The starting design is an antibody Fv directed at carbon monoxide dehydrogenase subunit G, and it has no well-defined position on that target. All the structures and binding changes described here are predictions from a computational model, not experimental observations.

The target sequence: MQLTNQQTLPVGQAQAWEALNDMSLLQASIPGCESITPTGENQYEALVTASVGPVKAKFKGKLRLENIQAPNGYTLQFEGQGGPAGHGKGSAEIKLEATGPNQTVLHYTANASVGGKLAQIGSRLVDMAAQKMATDFFERFNEKLAERYGVAPVTEAVAPEVAGGGGLVARIVAWFKRLFGG

The starting design: VH: EVQLLESGGGLVQPGGSLRLSCAASGFTLSNYYMSWVRQAPGKGLEWVSSIIGSRGKTYYADSVKGRFTISRDNSKNTLYLQMNSLRAEDTAVYYCARWPIGDDEDEGNLGVWGQGTTVTVSS VL: QAVLTQPASLSASPGASASLTCTLRSGISVGDYTIYWYQQKPGSPPQYLLRYYSDSYKQQGSGVPSRFSGSKDASANAGILLISGLQSEDEADYYCMILKGRGQVFGGGTKLTVL

Co-folded model of the target and the binder:
Amino acid sequence: MQLTNQQTLPVGQAQAWEALNDMSLLQASIPGCESITPTGENQYEALVTASVGPVKAKFKGKLRLENIQAPNGYTLQFEGQGGPAGHGKGSAEIKLEATGPNQTVLHYTANASVGGKLAQIGSRLVDMAAQKMATDFFERFNEKLAERYGVAPVTEAVAPEVAGGGGLVARIVAWFKRLFGG
Amino acid sequence: EVQLLESGGGLVQPGGSLRLSCAASGFTLSNYYMSWVRQAPGKGLEWVSSIIGSRGKTYYADSVKGRFTISRDNSKNTLYLQMNSLRAEDTAVYYCARWPIGDDEDEGNLGVWGQGTTVTVSS
Amino acid sequence: QAVLTQPASLSASPGASASLTCTLRSGISVGDYTIYWYQQKPGSPPQYLLRYYSDSYKQQGSGVPSRFSGSKDASANAGILLISGLQSEDEADYYCMILKGRGQVFGGGTKLTVL
């Protein structure tokens, strides 16, 4: 499945970049995340407890940052194992666009595949859980940004779009192509 | 010039209600993090409630949750605090405050507080 | 346990420096927060002084003299308000504050006496 959206962050691009590369802040922002531990250069292991419909499991995930273009963006490769609950893998492309001295738009496109019990419960429930997790992440992330940088939280979080949407997805793809030569 | 002016305080019996007003001038109230902060006689500052953003998301201290309601009227640029089921411990000076926002601004309007309005809850 | 702890009082001589501390409780780290400082004189509302997250991310309130400055002591898990060149008008109550969750949390305040 594919998840595409943008999020307005109430900080400048330098602060947004620092926060997106701060593993303790990311751990505090990810619902159910118990730890994010470095395992090598630009590589991490995360432990996350998640629920998707009737499936609840602790997932051990491997994360790798690629195509890092500070302070503009990176590609995140991930794969995770939840034992009997299943497994998942995918990638997320993250781009930052400064829109003011205290405002940054984060663009993301995530592609993921799932197997095991997660695949058996159907794509609709998996997509709903991913949308909720993304919404909860940015709500917590913006709260942590406000605590850290003392700025007004951004008030209009944009709900994630699932793949197959029209103009917004196309604009995001075109924007990525212009920035990354795509 | 940025200014905040509170009104609506007074003497009220326990279980009663009051509505406080805070008229804002010199800025658009809905663009800022706005708070009510109170101070009981001889005591320190206690945050009561905040309202933020264009959608007006609200937050409350546990001590007032369910009894107080913060709101605003953007056409009048006015912040309100509806206080119900008042108790003796709600006796305080109530301040309206604007959050200090903006990094390199030199204007005298950062972190503005009103003069306060006094609420006394006594039987 | 209070989220922010300030000493109840502090005394210092004119011309000296005063260092006012704002200690965060165990379980939260001063490095994760901007520390806000307010001055309140008797009969008046609080006045915003400054905020401090780091040397590269801080703000002085309008009209606040440069002899007021903020810092942090990470080993003490504390925010610091430094007032140098103390003057008699600096005698006041001083409050620290942080955003925690979606609420504001104030310290209990420090009464600074200049004698």

Antibody residues carry H: for the heavy chain or L: for the light chain and are numbered sequentially along each chain. Target residues have no prefix. Each variant is built from, and compared with, the best design so far, called the parent.

What does a histidine do in CDR-L1? With L:T34H, the antibody is predicted to bind more weakly. A small hydroxyl-bearing side chain gives way to a larger ring, but neither version can be placed reliably on the target, so no contact explains the drop.

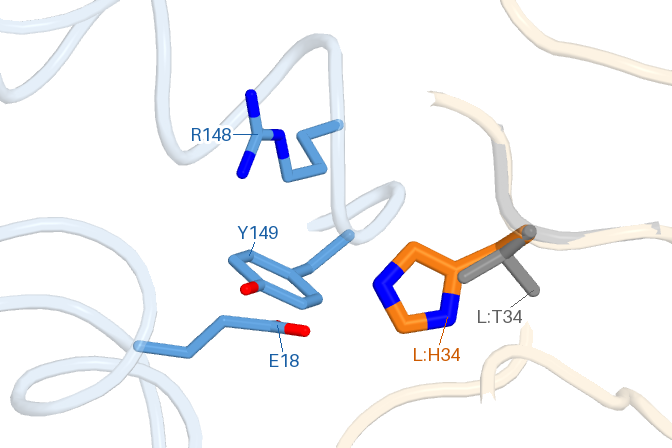
L:T34H near target E18, R148 and Y149, with the old binder laid onto the new pose and, as in every close-up, the old side chain gray, the new one orange and target residues blue. Each close-up shows one of several predicted models, with close polar atoms joined by dashes; some don't hold up in repeat predictions, and the text doesn't count them.

How about a negative charge at the same position? L:T34D underperforms in silico, and the starting design remains the parent. Aspartate is close to threonine in size but is charged and lacks its methyl group. Again there is no dependable interface from which to read a cause.

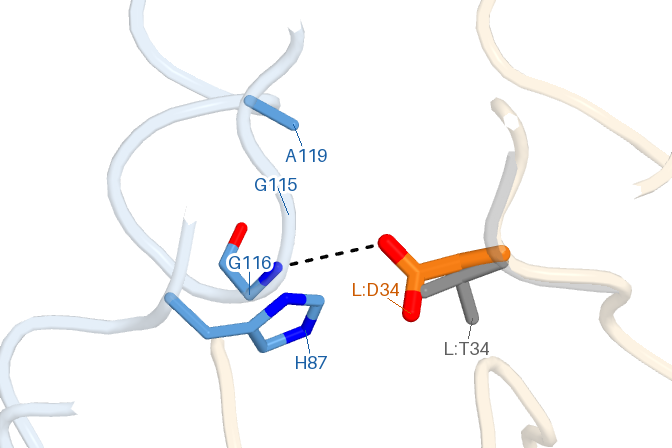
L:T34D with target H87, G115, G116 and A119, the old binder laid onto the new pose.

What happens when a glycine in CDR-H3 becomes proline? H:G102P is expected to be a far stronger binder and becomes the parent. The antibody now settles on a definite site, where H:P102 rests against target V151 and makes a backbone hydrogen bond to target N102. Glycine is the most flexible residue and proline the most constrained, so the substitution may hold the loop in a suitable shape while offering a nonpolar ring to the valine.

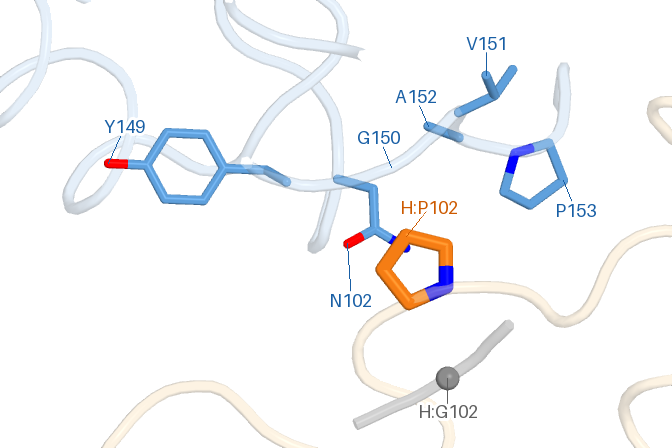
H:G102P among target N102, Y149, G150, V151, A152 and P153.

How does the design respond to more nonpolar side chains in three loops? The predicted effect of H:D103L, L:T34V and L:G101A together is strongly negative. In the parent, H:D103 of CDR-H3 lies against target N102, and the backbone of L:G101 in CDR-L3 hydrogen-bonds to E147. L:T34 makes a backbone-to-backbone hydrogen bond with E147 and also bonds to the backbone of R148.

The variant has no settled position. Valine has threonine's shape without its hydroxyl, so a lost bond to R148 is plausible, but the three substitutions cannot be judged separately.

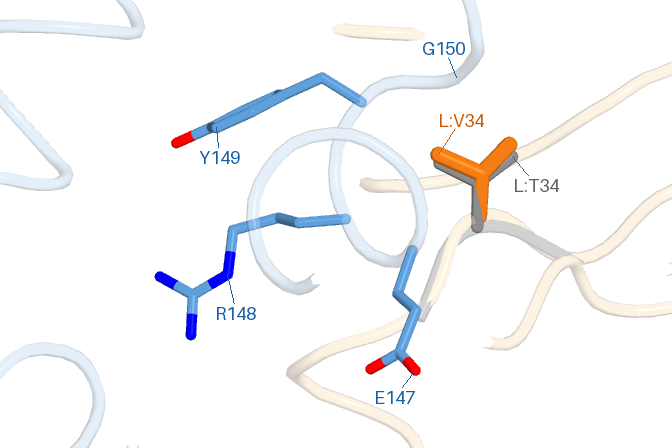
L:T34V beside target E147, R148, Y149 and G150, with the variant laid onto the parent's pose.

What if the CDR-L3 glycine alone becomes arginine? L:G101R is expected to be a weaker binder and is set aside. The backbone hydrogen bond to E147 survives, but the arginine gains no salt bridge despite the acidic target residues nearby. The unchanged contact does not explain the loss.

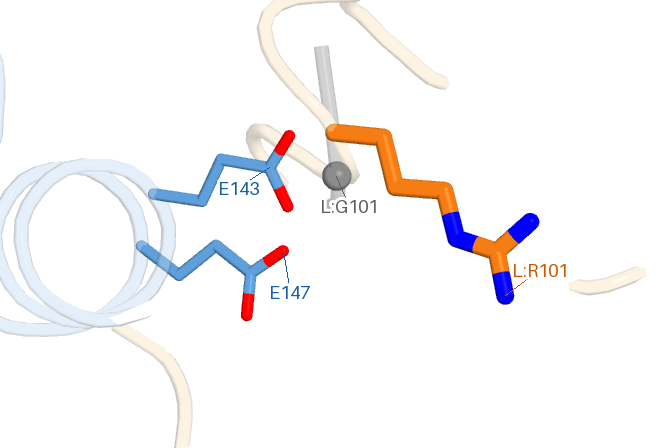
L:G101R with target E143 and E147.

And that arginine alongside two conservative substitutions? The variant combining L:T34S, L:K100R and L:G101R outperforms the parent in silico, and all three are carried forward with H:G102P. Serine keeps both of threonine's hydrogen bonds, to E147 and R148. L:R100 only grazes E147, as the lysine did, and L:R101 retains the backbone bond to it.

These contacts offer no clear reason for the gain. Since L:G101R was unfavorable alone, the benefit presumably comes from one or both of its companions, or from the combination.

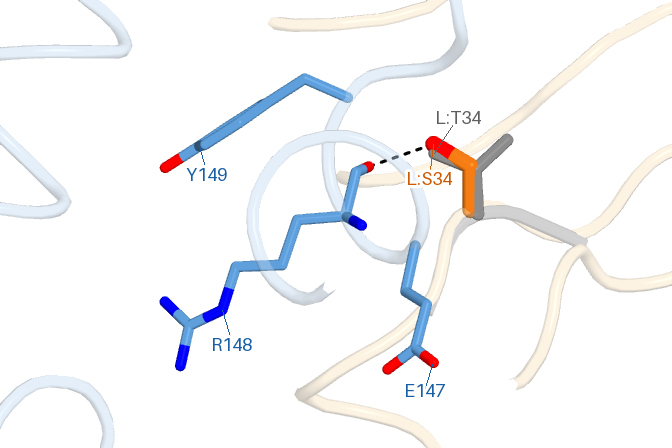
L:T34S next to target E147, R148 and Y149.

What comes of two glutamates in CDR-L1 and a glycine in CDR-L2? With L:Y33E, L:S34E and L:Y57G, the antibody is predicted to bind much more weakly, and its placement becomes uncertain. In the parent, L:Y33 leans on E147 and L:S34 bonds to the target backbone. L:Y57 lies against Q15 and Y149 and hydrogen-bonds to the backbone of Y149. The variant removes two aromatic surfaces and adds negative charge where the loop met the acidic E147. Either could hurt, though neither is tested alone.

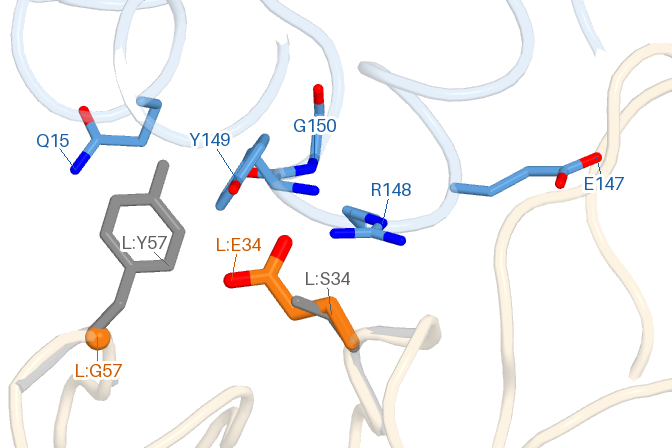
L:S34E and L:Y57G laid onto the parent's pose, with target Q15, E147, R148, Y149 and G150.

Where does changing the neighboring loop residues and a framework position lead? L:D32Q, L:Y33H and L:R51Y together underperform by a wide margin in silico. The parent's L:D32, in CDR-L1, forms a salt bridge with R148, L:Y33 contacts E147, and the framework residue L:R51 just brushes Y149. Neutral glutamine cannot make that salt bridge, and histidine offers a smaller ring than tyrosine. Both may help explain why the variant finds no clear site, but the framework substitution could also contribute.

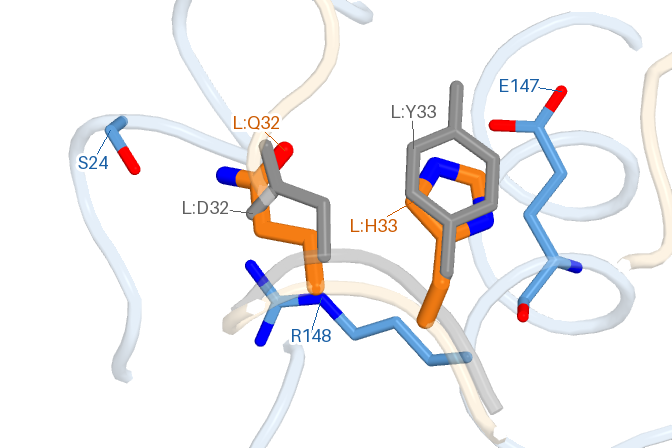
L:D32Q and L:Y33H laid onto the parent's pose, near target S24, E147 and R148.

What about asparagine in place of an arginine in CDR-L3? L:R100N has a large negative predicted effect and leaves the complex poorly defined. The arginine makes only glancing contact with E147, too little to account for this. Both lysine and arginine occur here in well-placed designs, so a long, positive side chain may complement the acidic target helix or support the loop's shape.

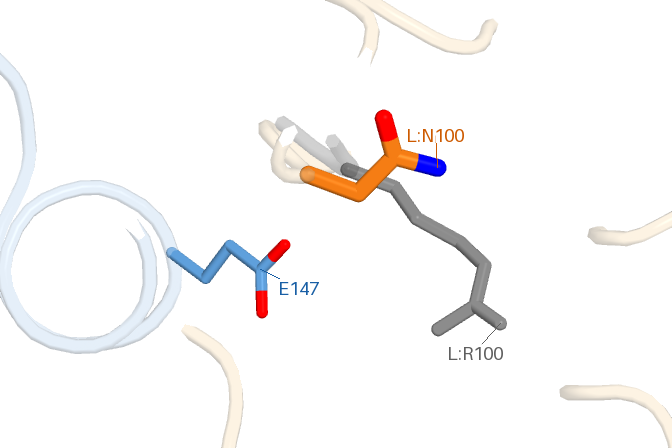
L:R100N and target E147, with the variant laid onto the parent's pose.

How does isoleucine compare with tryptophan in CDR-H3? H:W99I is expected to be a far weaker binder. The tryptophan sits against V151 in the parent, whereas the variant cannot be positioned with any certainty. Isoleucine is also hydrophobic, so that property alone seems insufficient. The broad indole ring may fill space or brace the surrounding loops.

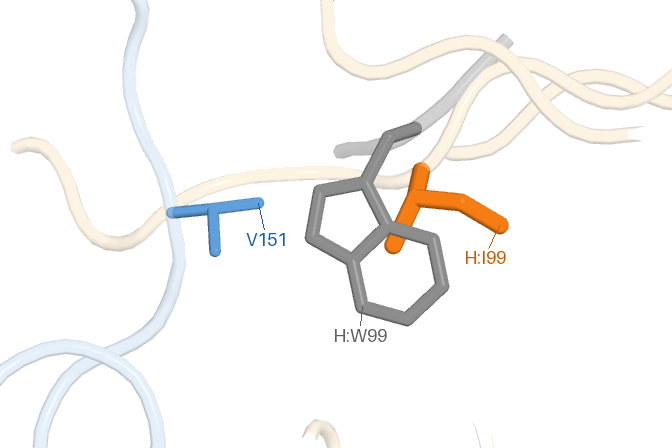
H:W99I and target V151, with the variant laid onto the parent's pose.

What is the result of three chemically modest substitutions across both chains? The combination of H:Y33F, L:S34N and L:R51K is predicted to bind far more weakly, and the parent stands. H:Y33 in CDR-H1 had rested on V151, L:S34 had bonded to the backbone of E147 and R148, and L:R51 had lightly touched Y149. No reliable interface remains. Asparagine may fit poorly where serine approaches the target backbone so closely, but this variant does not isolate it.

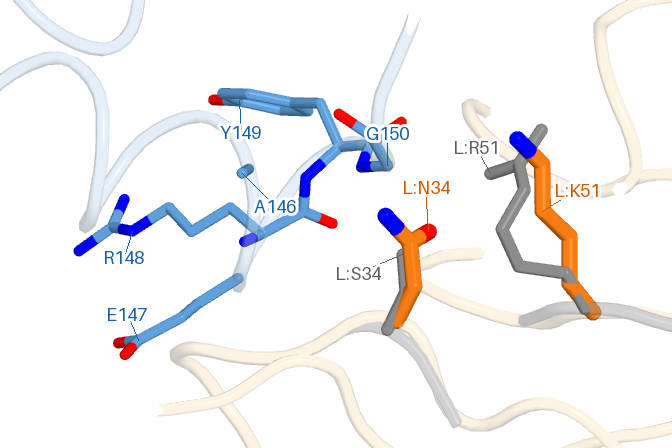
L:S34N and L:R51K laid onto the parent's pose, with target A146, E147, R148, Y149 and G150.

Does the CDR-H1 tyrosine matter on its own? H:Y33N performs about the same in silico, so the parent keeps its tyrosine. The ring's packing against V151 gives way to faint contact with V151 and A152. That suggests the ring contributes little, perhaps because other antibody residues also cover V151.

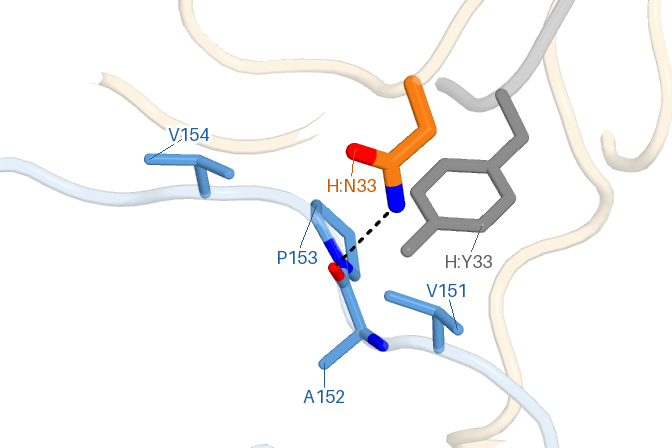
H:Y33N beside target V151, A152, P153 and V154.

What does lengthening the acidic side chain in CDR-L1 do? L:D32E leaves predicted binding essentially unchanged and is not carried forward. Glutamate preserves the salt bridge with R148 but comes close to the like-charged target D22, and elsewhere L:R102 loses its contact with E143. Either acid appears to serve, with no net advantage from the extra reach.

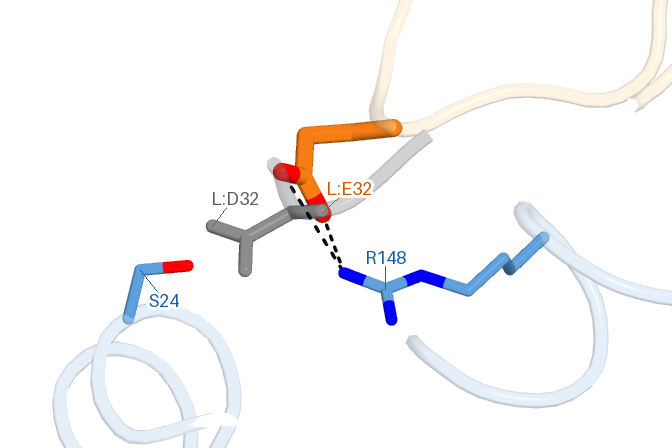
L:D32E with target S24 and R148.

How does valine fare in place of the aspartate after the CDR-H3 proline? H:D103V is predicted to bind more tightly and is kept. Like the aspartate in this parent, it lies against target P101, and it adds a backbone hydrogen bond to target N102. Elsewhere, H:I52 gains contact with P153 while H:W99 loses contact with V151.

A compact nonpolar side chain plausibly suits the target's proline better than a charged one. Leucine here belonged to a much poorer variant, but it came with two other substitutions, so whether the benefit is specific to valine remains open.

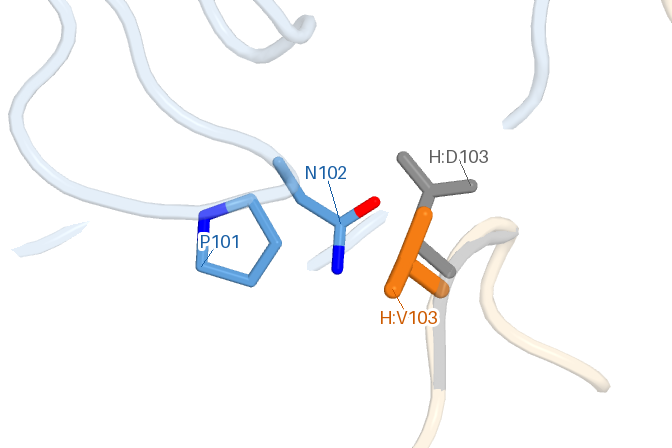
H:D103V with target P101 and N102.

This variant is the best overall and is expected to be a far stronger binder than the starting design, with a confidently modelled interface. It carries H:G102P, H:D103V, L:T34S, L:K100R and L:G101R.

The final design: VH: EVQLLESGGGLVQPGGSLRLSCAASGFTLSNYYMSWVRQAPGKGLEWVSSIIGSRGKTYYADSVKGRFTISRDNSKNTLYLQMNSLRAEDTAVYYCARWPIPVDEDEGNLGVWGQGTTVTVSS VL: QAVLTQPASLSASPGASASLTCTLRSGISVGDYSIYWYQQKPGSPPQYLLRYYSDSYKQQGSGVPSRFSGSKDASANAGILLISGLQSEDEADYYCMILRRRGQVFGGGTKLTVL

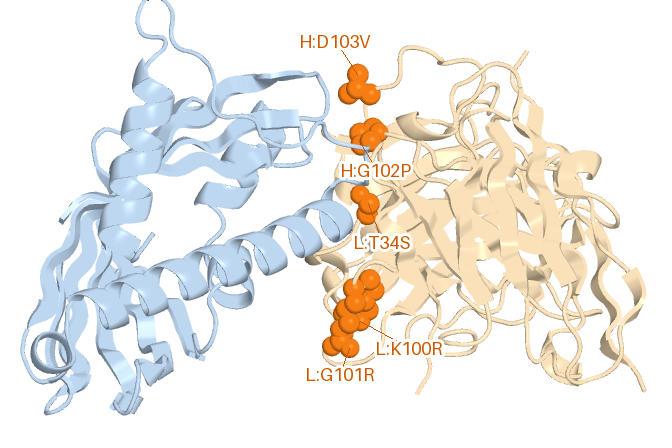
The whole final complex, with the target pale blue, the binder pale orange and the side chains that differ from the start as orange spheres.

The predictions favor a binder that grips the end of the target helix at E147, R148 and Y149 with polar and aromatic groups. That means an acid at L:32 for R148, and a small hydroxyl residue, serine or threonine, at L:34 for the target backbone. Tyrosines surround these bonds: L:Y33 on E147, L:Y53 on R148 and Y149, and L:Y57 on Q15 and Y149. CDR-L3 adds a backbone bond from L:101 to E147 and packing from L:R102 on E143, and it appears to need a long, positive side chain at L:100.

On the adjoining target loops, the predictions favor mostly nonpolar contact. Proline at H:102, which ends up against target N102 and G150, gives the largest gain, and valine at H:103 suits target P101. H:Y33 and L:L99 cover V151, H:I101 meets A152, H:I52 meets P153, and H:R55 forms a salt bridge with E156. Of those five, only H:Y33 was varied, and it tolerates asparagine.

The models argue against replacing H:W99 with isoleucine or L:R100 with asparagine, even though neither is a prominent contact in the final complex. They also disfavor combinations that strip away the light chain's contacting tyrosines, neutralize L:32 or remove the small hydroxyl side chain at L:34, although the share of each substitution in those losses is unresolved.